# A nanobody against a response regulatory domain

A phenylalanine sits on a helix of the target, a response regulatory domain-containing protein, offering an aromatic ring between two glycine-containing loops. A strand and another helix extend the site.

Target sequence: MKVLIVQHDQTLARLWGRHLKSRGAEVRVASGQEAATRVMLEEQIDVIVLDLMLAEGSALAVADFASYRQPHCRVVFVTDTAVFSDGSIFRHCGNACAYLPSATAPADLVAMVEHYGAHCAP

Starting nanobody: QVQLVESGGGLVQAGGSLRLSCAASGFTLRFAEVYWYRQAPGKEREWVAAILVLVGATEYADSVKGRFTISRDNAKNTVYLQMNSLKPEDTAVYYCYVQDFGEYWGQGTQVTVSA

Here is the predicted structure of the unmutated complex.
């Protein structure tokens, strides 16, 4: 399973990356839209862990790019704010599958990533 | 087989309480976003409350905030909606909705609040 972490906070990116690697994932890290887009042009990504606050660019633009370039890729958004919607954002961003608070325990984040990285319907 | 079953509806007097249950079978709610919606006769279906089951984060529609509480029991693979201080305006069919790898709706449970 290959995971792209798009996160401006390098301490969080390293923490998440270590926990994912310990579970056998291959991990790529980008801090913004341009770097994330370059990774997706070169490699197939199974899950993107995508912070809504990027070093540069737009997190929604990253998700849109993934939906066009790698439609099997799943997106787990991370944010400090309430992220519930009436489902409309999932319909507009076809690859978006979950939102998590930034303070989510690394074990829970890994469990969410493994769930969506399995590519299994329930 | 994937299934959502709502229960706990009924007739209650204004000011009373009910607890609705949404039980899932054939899949786990642990990673899902679970929503309660309601639909009164002649009206559009409206969102009531939501929970991100993995971490327990919740949100509520303004019309029910402070009166309704959504919660989970992962061991029973069930989400609850505790409805307090019920009003006649809360009368509706209440639906459980789950977003995970797809969209799943329950069959609904009727809640009727009499004056």
């Amino acid at each position: 399973m290959k995971v792209l972490i798009v996160q401006h906070d390098q301490t969080l990116a390293r923490l998440w990356g270590r926990h994912l690697k310990s579970r056998g994932a291959e991990v790529r890290v980008a801090s913004g839209q341009e770097a994330a887009t370059r990774v997706m042009l070169e490699e197939q990504i199974d899950v993107i862990v995508l912070d809504l606050m990027l070093a540069e660019g737009s997190a929604l633009a990253v998700a849109d790019f993934a939906s066009y370039r790698q439609p099997h890729c799943r997106v787990v958004f991370v944010t400090d704010t309430a992220v519930f919607s009436d489902g409309s954002i999932f319909r507009h961003c076809g690859n978006a599958c979950a939102y998590l608070p930034s303070a989510t325990a690394p074990a829970d984040l890994v469990a969410m990533v493994e769930h969506y990285g399995a590519h299994c319907a329930p | 087989q994937v299934q959502l079953v709502e229960s706990g509806g009924g007739l209650v007097q204004a000011g009373g309480s009910l607890r609705l249950s949404c039980a899932a079978s054939g899949f786990t709610l642990r990673f899902a976003e679970v929503y309660w919606y309601r639909q009164a006769p002649g009206k559009e279906r409206e969102w009531v409350a939501a929970i991100l089951v993995l971490v327990g984060a919740t949100e509520y529609a303004d019309s029910v905030k402070g009166r309704f509480t959504i919660s989970r029991d992962n061991a029973k693979n069930t989400v609850y909606l505790q409805m307090n201080s019920l009003k006649p305006e809360d009368t509706a069919v209440y639906y459980c909705y789950v977003q995970d790898f797809g969209e799943y709706w329950g069959q609904g449970t009727q809640v009727t609040v009499s004056a």

All structures and binding outcomes here come from computation, not measurement. Numbering runs sequentially along each chain, without an antibody scheme. Changes are always in the binder, and three-letter residues belong to the target unless marked otherwise. Each variant is made from the template, the best design so far.

## CDR2 and the Phe84 edge

Alanine 50, which rests against Phe84, goes to valine, and threonine 58, which grazes it, to leucine. Judge this variant: does predicted binding drop?

Yes, steeply. No reliable complex emerges, perhaps because the larger side chains crowd Phe84. The starting design remains the template.

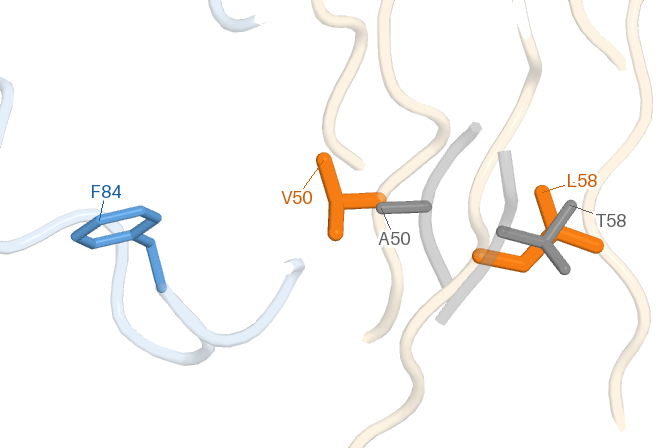
Alanine 50 to valine and threonine 58 to leucine beside Phe84, with old side chains gray, new ones orange and target residues blue. The close-ups each come from a single predicted structure, whose polar contacts are dashed; the description keeps to bonds found in a majority of the models.

Isoleucine 51 brushes Phe84, while tyrosine 104 in CDR3 has no lasting target contact. Is predicted binding worse or better with isoleucine 51 to serine and tyrosine 104 to alanine?

Much worse, with no dependable placement. Since neither offered much contact, they may support the nanobody's own structure.

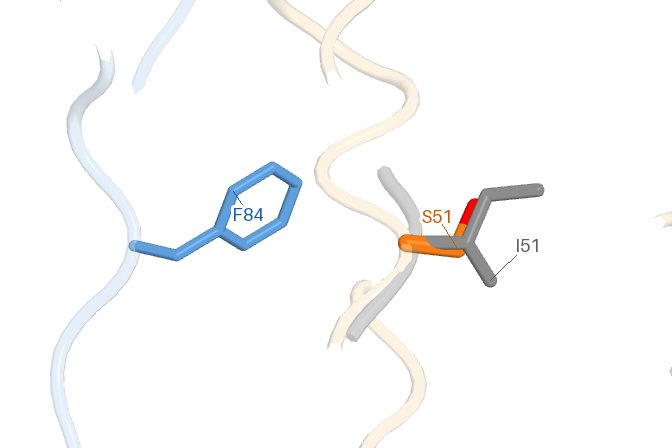
Isoleucine 51 to serine near Phe84, overlaid on the template's pose.

Assume arginine 30 to leucine and alanine 57 to leucine are introduced. The arginine skims Asp108 and Ala111, and the alanine meets Phe84. Is binding predicted to drop?

Yes, it is predicted to drop. The docking becomes uncertain, so contacts cannot show which change is responsible.

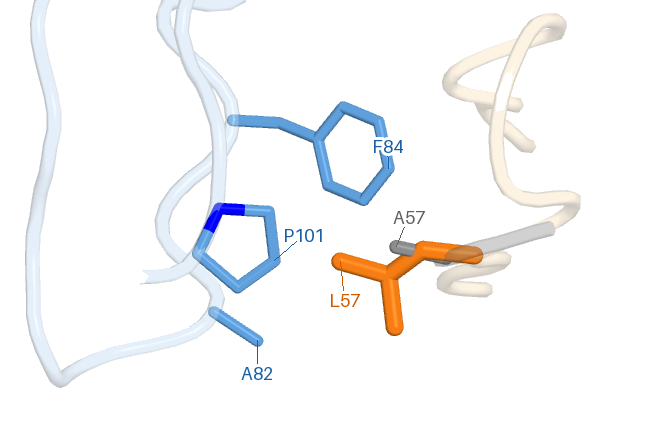
Alanine 57 to leucine near Ala82, Phe84 and Pro101.

Say we change leucine 52 to asparagine and glutamine 99 to arginine. The leucine touches Phe84 and Leu100, and the glutamine lies against the helix phenylalanine, Phe90. Gain, loss, or no real change?

A large predicted gain, and this becomes the template. The asparagine retains Leu100, and binder Ala57 picks up Pro101. The arginine keeps Phe90 and adds hydrogen bonds to the Gly94 and Ala96 backbone. Its long stem and donor-rich tip plausibly suit a ring beside a loop, though neither change is tested alone.

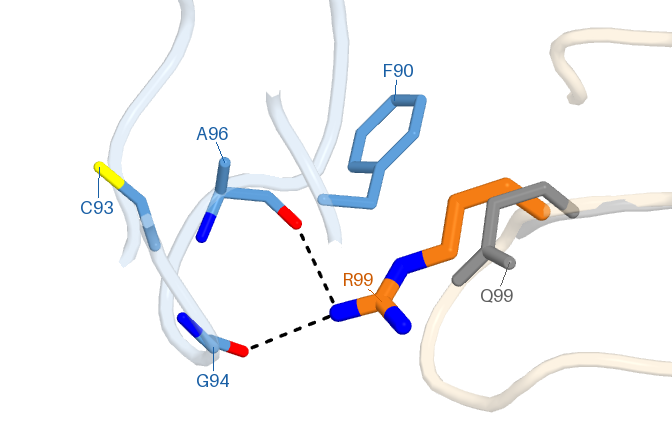
Glutamine 99 to arginine among Phe90, Cys93, Gly94 and Ala96.

## The central strand and its neighbors

Tyrosine 35, lying against Asp86, Gly87 and Phe90, goes to methionine, and asparagine 52, against Leu100, to glycine. Judge the pair: does modelled binding drop?

Yes, sharply, and the binder finds no convincing position. Losing the ring, loosening CDR2 with glycine, or both could be responsible.

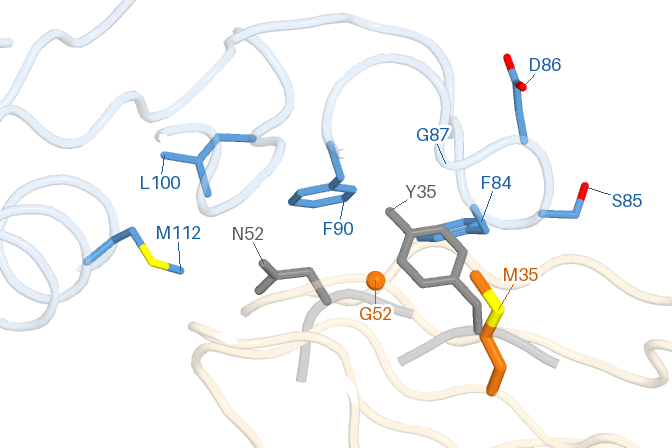
Tyrosine 35 to methionine and asparagine 52 to glycine near Asp86, Gly87, Phe90 and Leu100.

Glutamate 33 touches Phe90 and Ala98 and hydrogen-bonds to the Tyr99 backbone. Can you tell whether binding gets worse or better with glutamate 33 to lysine?

Far worse, by prediction, with no trustworthy complex. Lysine is longer, positive and unable to accept a hydrogen bond, so it probably suits this strand poorly.

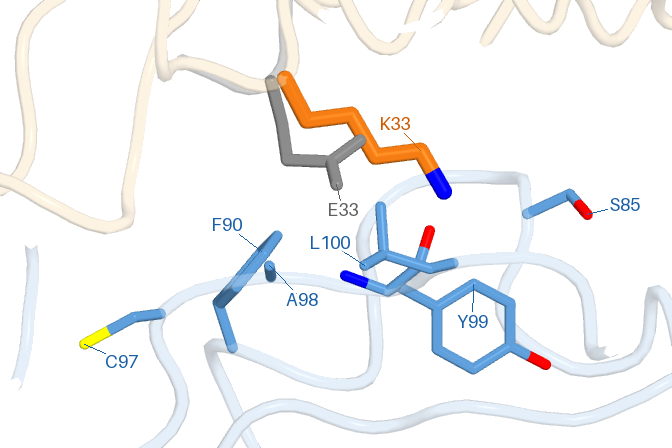
Glutamate 33 to lysine near Phe90, Ala98 and Tyr99, overlaid on the template's pose.

Assume a change of asparagine 52 to glutamine, at the Leu100 contact. Is binding predicted to drop?

No, it is predicted to stay about level, and the template keeps asparagine. Glutamine instead contacts Tyr99 and bonds to its backbone, while binder Val55 gains Pro101 and Asp108. Losses apparently offset this: binder Glu33 and Tyr35 leave Phe90, and binder Phe31 loses its backbone hydrogen bond to Tyr116.

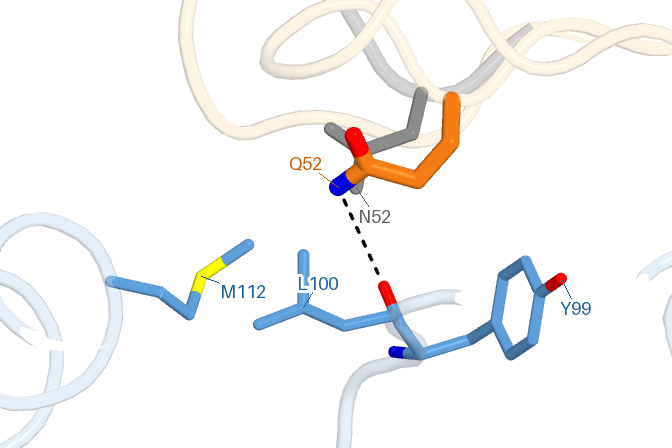
Asparagine 52 to glutamine near Tyr99, Leu100 and Met112.

## Around the Met112 helix

Say we change tyrosine 35 to proline, at Asp86, Gly87 and Phe90, and leucine 54 to phenylalanine, at Asp108 and Met112. Gain, loss, or no real change?

A large predicted loss, leaving the complex ill defined. Proline may disturb the binder's strand, and phenylalanine may be too bulky against the helix.

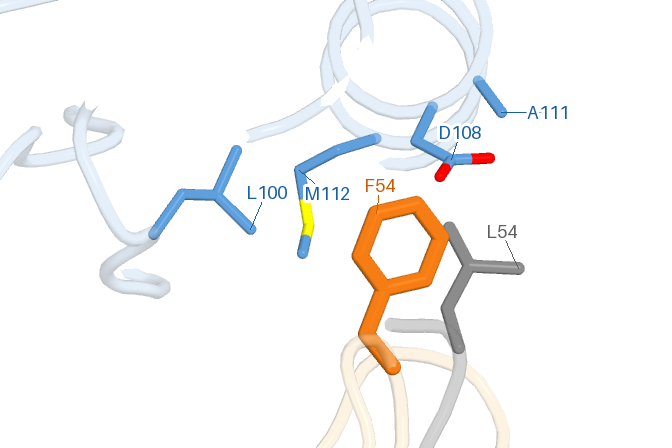
Leucine 54 to phenylalanine near Leu100, Asp108, Ala111 and Met112.

Valine 55 sits against Thr104. Judge valine 55 to tyrosine: does predicted binding drop?

Yes, heavily. No reliable arrangement is found, suggesting that this spot cannot accommodate a large ring.

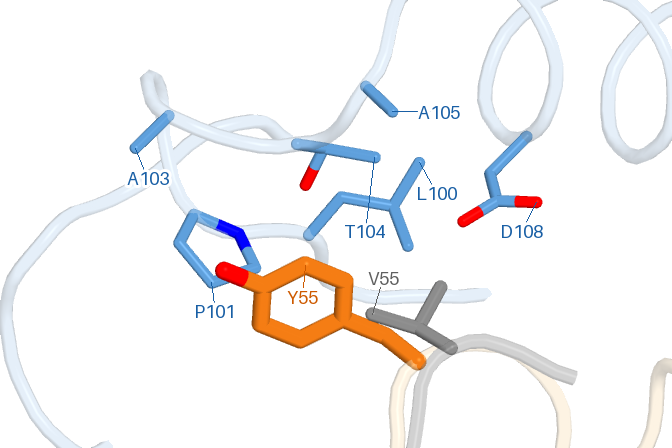
Valine 55 to tyrosine near Pro101, Thr104 and Asp108.

Arginine 99 engages Phe90, Gly94 and Ala96, while phenylalanine 101 nestles among Arg74, His115, Tyr116 and His119. Is binding worse or better with arginine 99 to tyrosine and phenylalanine 101 to threonine?

Far worse, as computed. Tyrosine keeps Phe90 and the Gly94 bond but loses Ala96, and threonine merely grazes Arg74. Both the vacated helix surface and the missing bond may contribute.

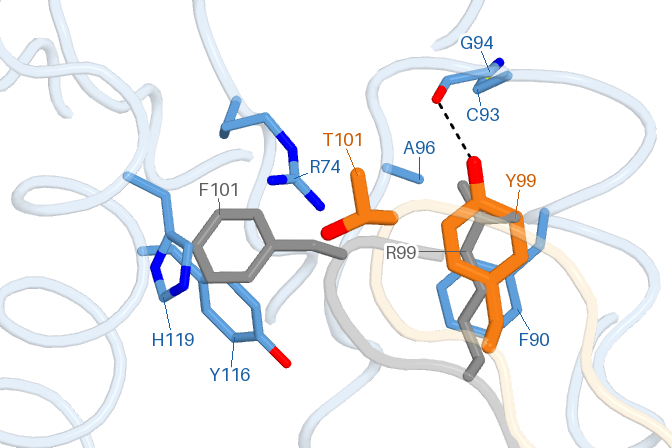
Arginine 99 to tyrosine and phenylalanine 101 to threonine near Arg74, Phe90, Gly94 and Tyr116.

## The loops flanking Phe90

Assume tyrosine 35 to asparagine, at Asp86, Gly87 and Phe90, together with alanine 57 to valine, at Pro101. Is binding predicted to drop?

Yes, by a wide margin. The asparagine only brushes Ser85, and the valine shifts to Val83. Binder Asn52 gains a Tyr99 backbone bond, but binder Glu33 loses its own, along with Ala98, and binder Trp47 leaves Asp86. The shorter residue at 35 probably cannot span the loop.

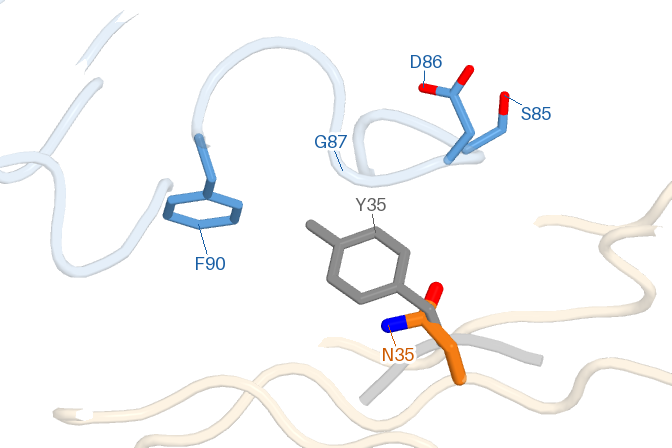
Tyrosine 35 to asparagine near Ser85, Asp86, Gly87 and Phe90.

Say we change that same tyrosine 35 to leucine, and arginine 99, at Phe90, Gly94 and Ala96, to leucine too. Gain, loss, or no real change?

A predicted loss. Leucine 35 scarcely reaches Asp86 and Gly87, and leucine 99 meets Phe90 and Cys97 without hydrogen bonds. Hydrophobicity alone seems a poor substitute for reach and polar tips.

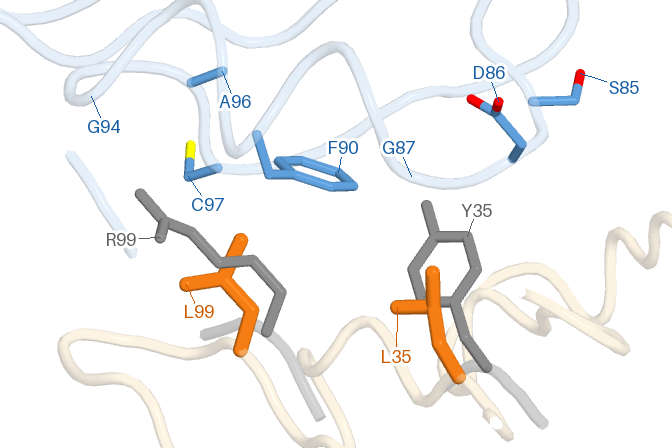
Arginine 99 and tyrosine 35, each to leucine, near Asp86, Phe90 and Cys97.

## Across the strand and its rim

Alanine 57, touching Pro101, goes to serine, and threonine 58, without a stable target contact, to proline. Judge this variant: does predicted binding drop?

No, it climbs, and both changes enter the template. Serine still touches Pro101 and proline stays off the target, so contacts do not explain the gain. Proline might stiffen the end of CDR2.

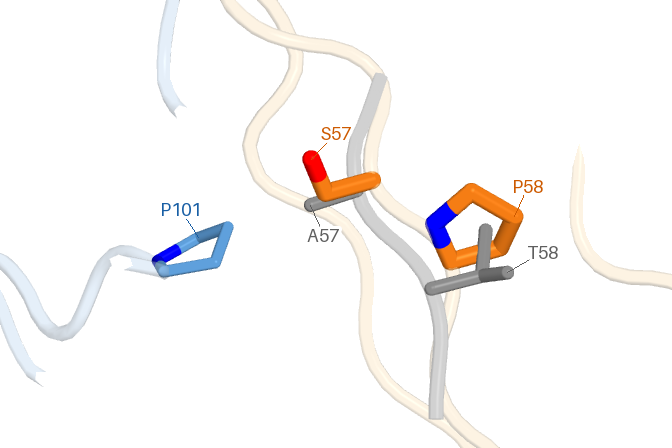
Alanine 57 to serine and threonine 58 to proline near Pro101.

Leucine 54 leans on Asp108 and Met112, and tyrosine 97 skims Phe90. Is binding worse or better with leucine 54 to proline and tyrosine 97 to lysine?

Much worse, the prediction says, with no settled docking. Proline could distort CDR2, and lysine could bring an unpaired charge near Phe90.

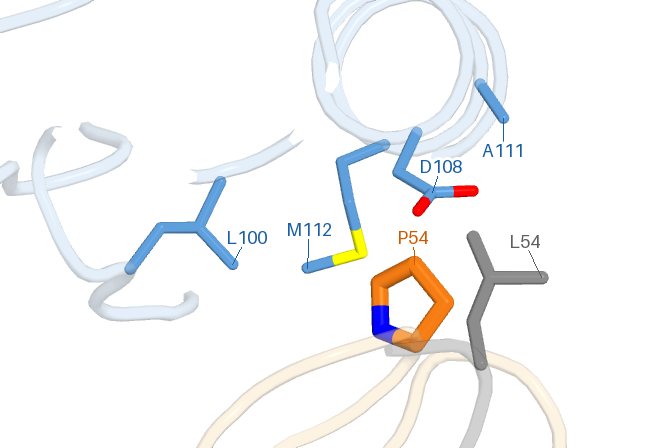
Leucine 54 to proline near Leu100, Asp108 and Met112.

Assume tyrosine 35 to leucine, at Asp86, Gly87 and Phe90, now with asparagine 52 to isoleucine, at Leu100. Is binding predicted to drop?

Yes, greatly. Leucine keeps only Asp86, and isoleucine holds Leu100. Binder Trp47 gains a Ser85 backbone bond, but binder Glu33 loses Ala98 and its Tyr99 bond, and binder Val55 loses Leu100. The pair appears to unseat the binder from the strand.

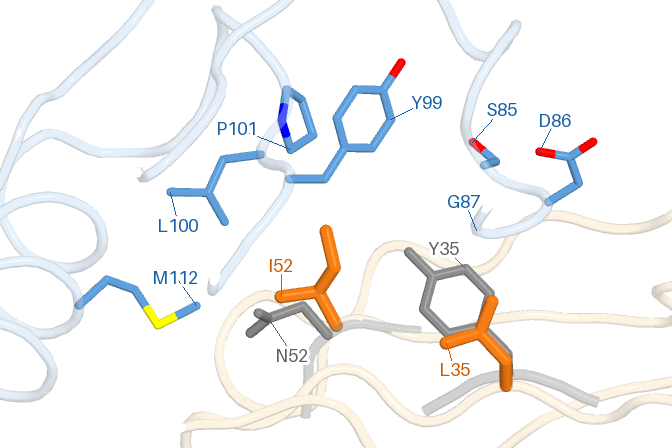
Tyrosine 35 to leucine and asparagine 52 to isoleucine near Asp86, Tyr99 and Leu100.

Say we change glutamate 33 to leucine, at Phe90, Ala98 and Tyr99, and aspartate 100, lightly touching Cys97 and Tyr116, to phenylalanine. Gain, loss, or no real change?

A large computed loss, without a credible complex. Neither new side chain can hydrogen-bond, which may leave polar target groups unsatisfied.

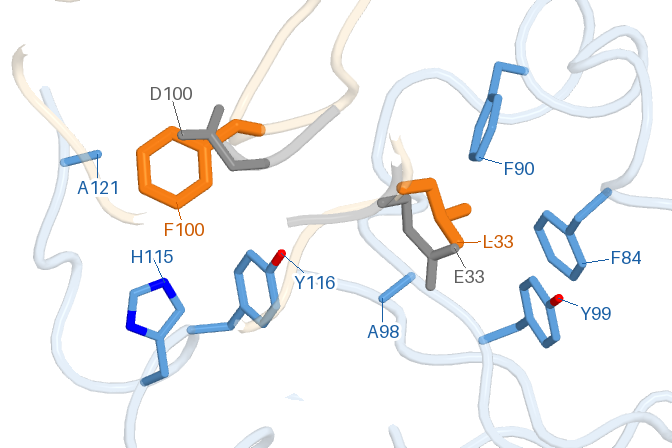
Glutamate 33 to leucine and aspartate 100 to phenylalanine near Phe90, Tyr99, His115 and Tyr116.

Judge asparagine 52 to tyrosine, at the Leu100 contact: does predicted binding drop?

Yes, severely, and the placement becomes unreliable. Given that glutamine is tolerated, the rigid ring is probably too large.

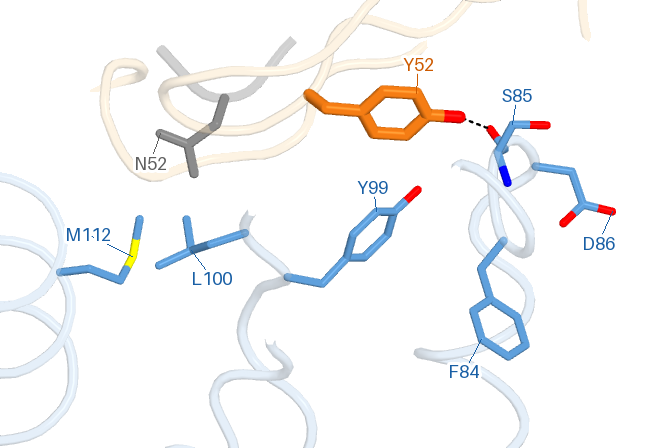
Asparagine 52 to tyrosine near Phe84, Tyr99 and Leu100.

Glutamate 33 still meets Phe90 and Ala98 and bonds to the Tyr99 backbone. Is binding worse or better with glutamate 33 to glutamine?

Better, by prediction, and this becomes the template. Glutamine preserves those interactions and also rests against Tyr99. Binder Glu59 gains a hydrogen bond to Ser85, and binder Asp100 settles against Tyr116. A neutral amide likely costs less to bury than a charge.

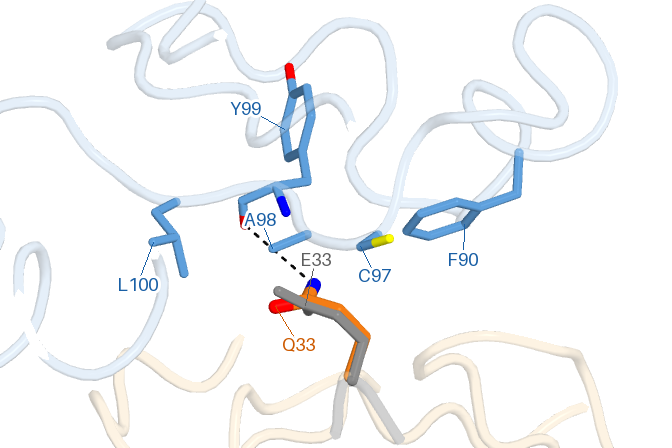
Glutamate 33 to glutamine near Phe90, Ala98 and Tyr99.

Assume arginine 99, lying against Phe90 and bonded to Gly94 and Ala96, goes to tryptophan. Is binding predicted to drop?

Yes, it is predicted to fall. Tryptophan touches Phe90 and Gly94 but bonds only to Ala96. Binder Glu59 gains packing against Ser85, while binder Asp100 loses its His115 and Tyr116 interactions, suggesting that the bulky ring displaces CDR3.

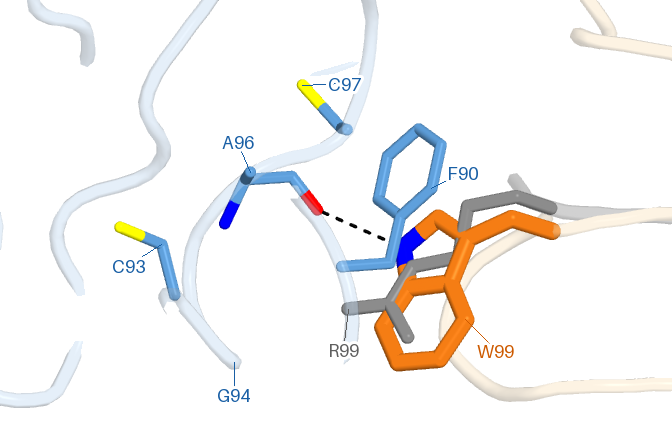
Arginine 99 to tryptophan near Phe90, Gly94 and Ala96.

## The whole interface

The best design carries glutamate 33 to glutamine, leucine 52 to asparagine, alanine 57 to serine, threonine 58 to proline and glutamine 99 to arginine. Its interface is confidently modelled, and its predicted binding is far better than the starting design's.

Final sequence: QVQLVESGGGLVQAGGSLRLSCAASGFTLRFAQVYWYRQAPGKEREWVAAINVLVGSPEYADSVKGRFTISRDNAKNTVYLQMNSLKPEDTAVYYCYVRDFGEYWGQGTQVTVSA

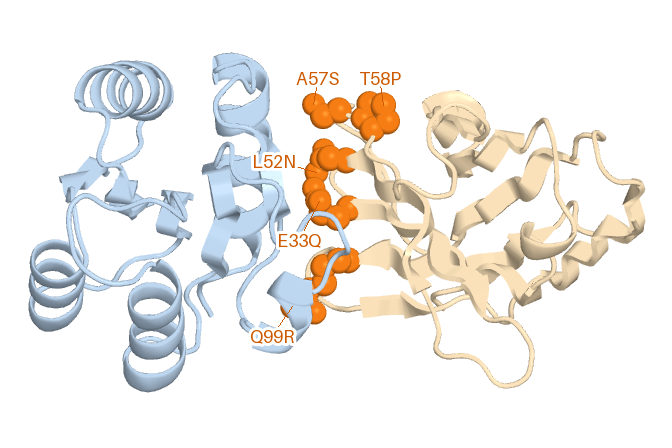
The final complex, target pale blue and binder pale orange, with changed side chains as orange spheres.

The predictions favor surrounding Phe90 while hydrogen-bonding to nearby target backbone. Binder Arg99 and Gln33 do both, and binder Tyr35 spans Asp86, Gly87 and Phe90. Every variant replacing that tyrosine fares worse, although each includes a second change. Binder Tyr37, Trp47 and Glu59, never varied, also hold the Ser85–Asp86 loop.

Along the Met112 helix, the favored design keeps hydrophobic binder residues Phe31, Leu54 and Phe101, with binder Asp100 supplying hydrogen bonds. In CDR2, the predictions favor an amide at 52, compact valine at 55, and serine 57 paired with proline 58. They argue against tyrosine at 52 or 55, lysine at 33, and replacements at 99 that give up either backbone bond.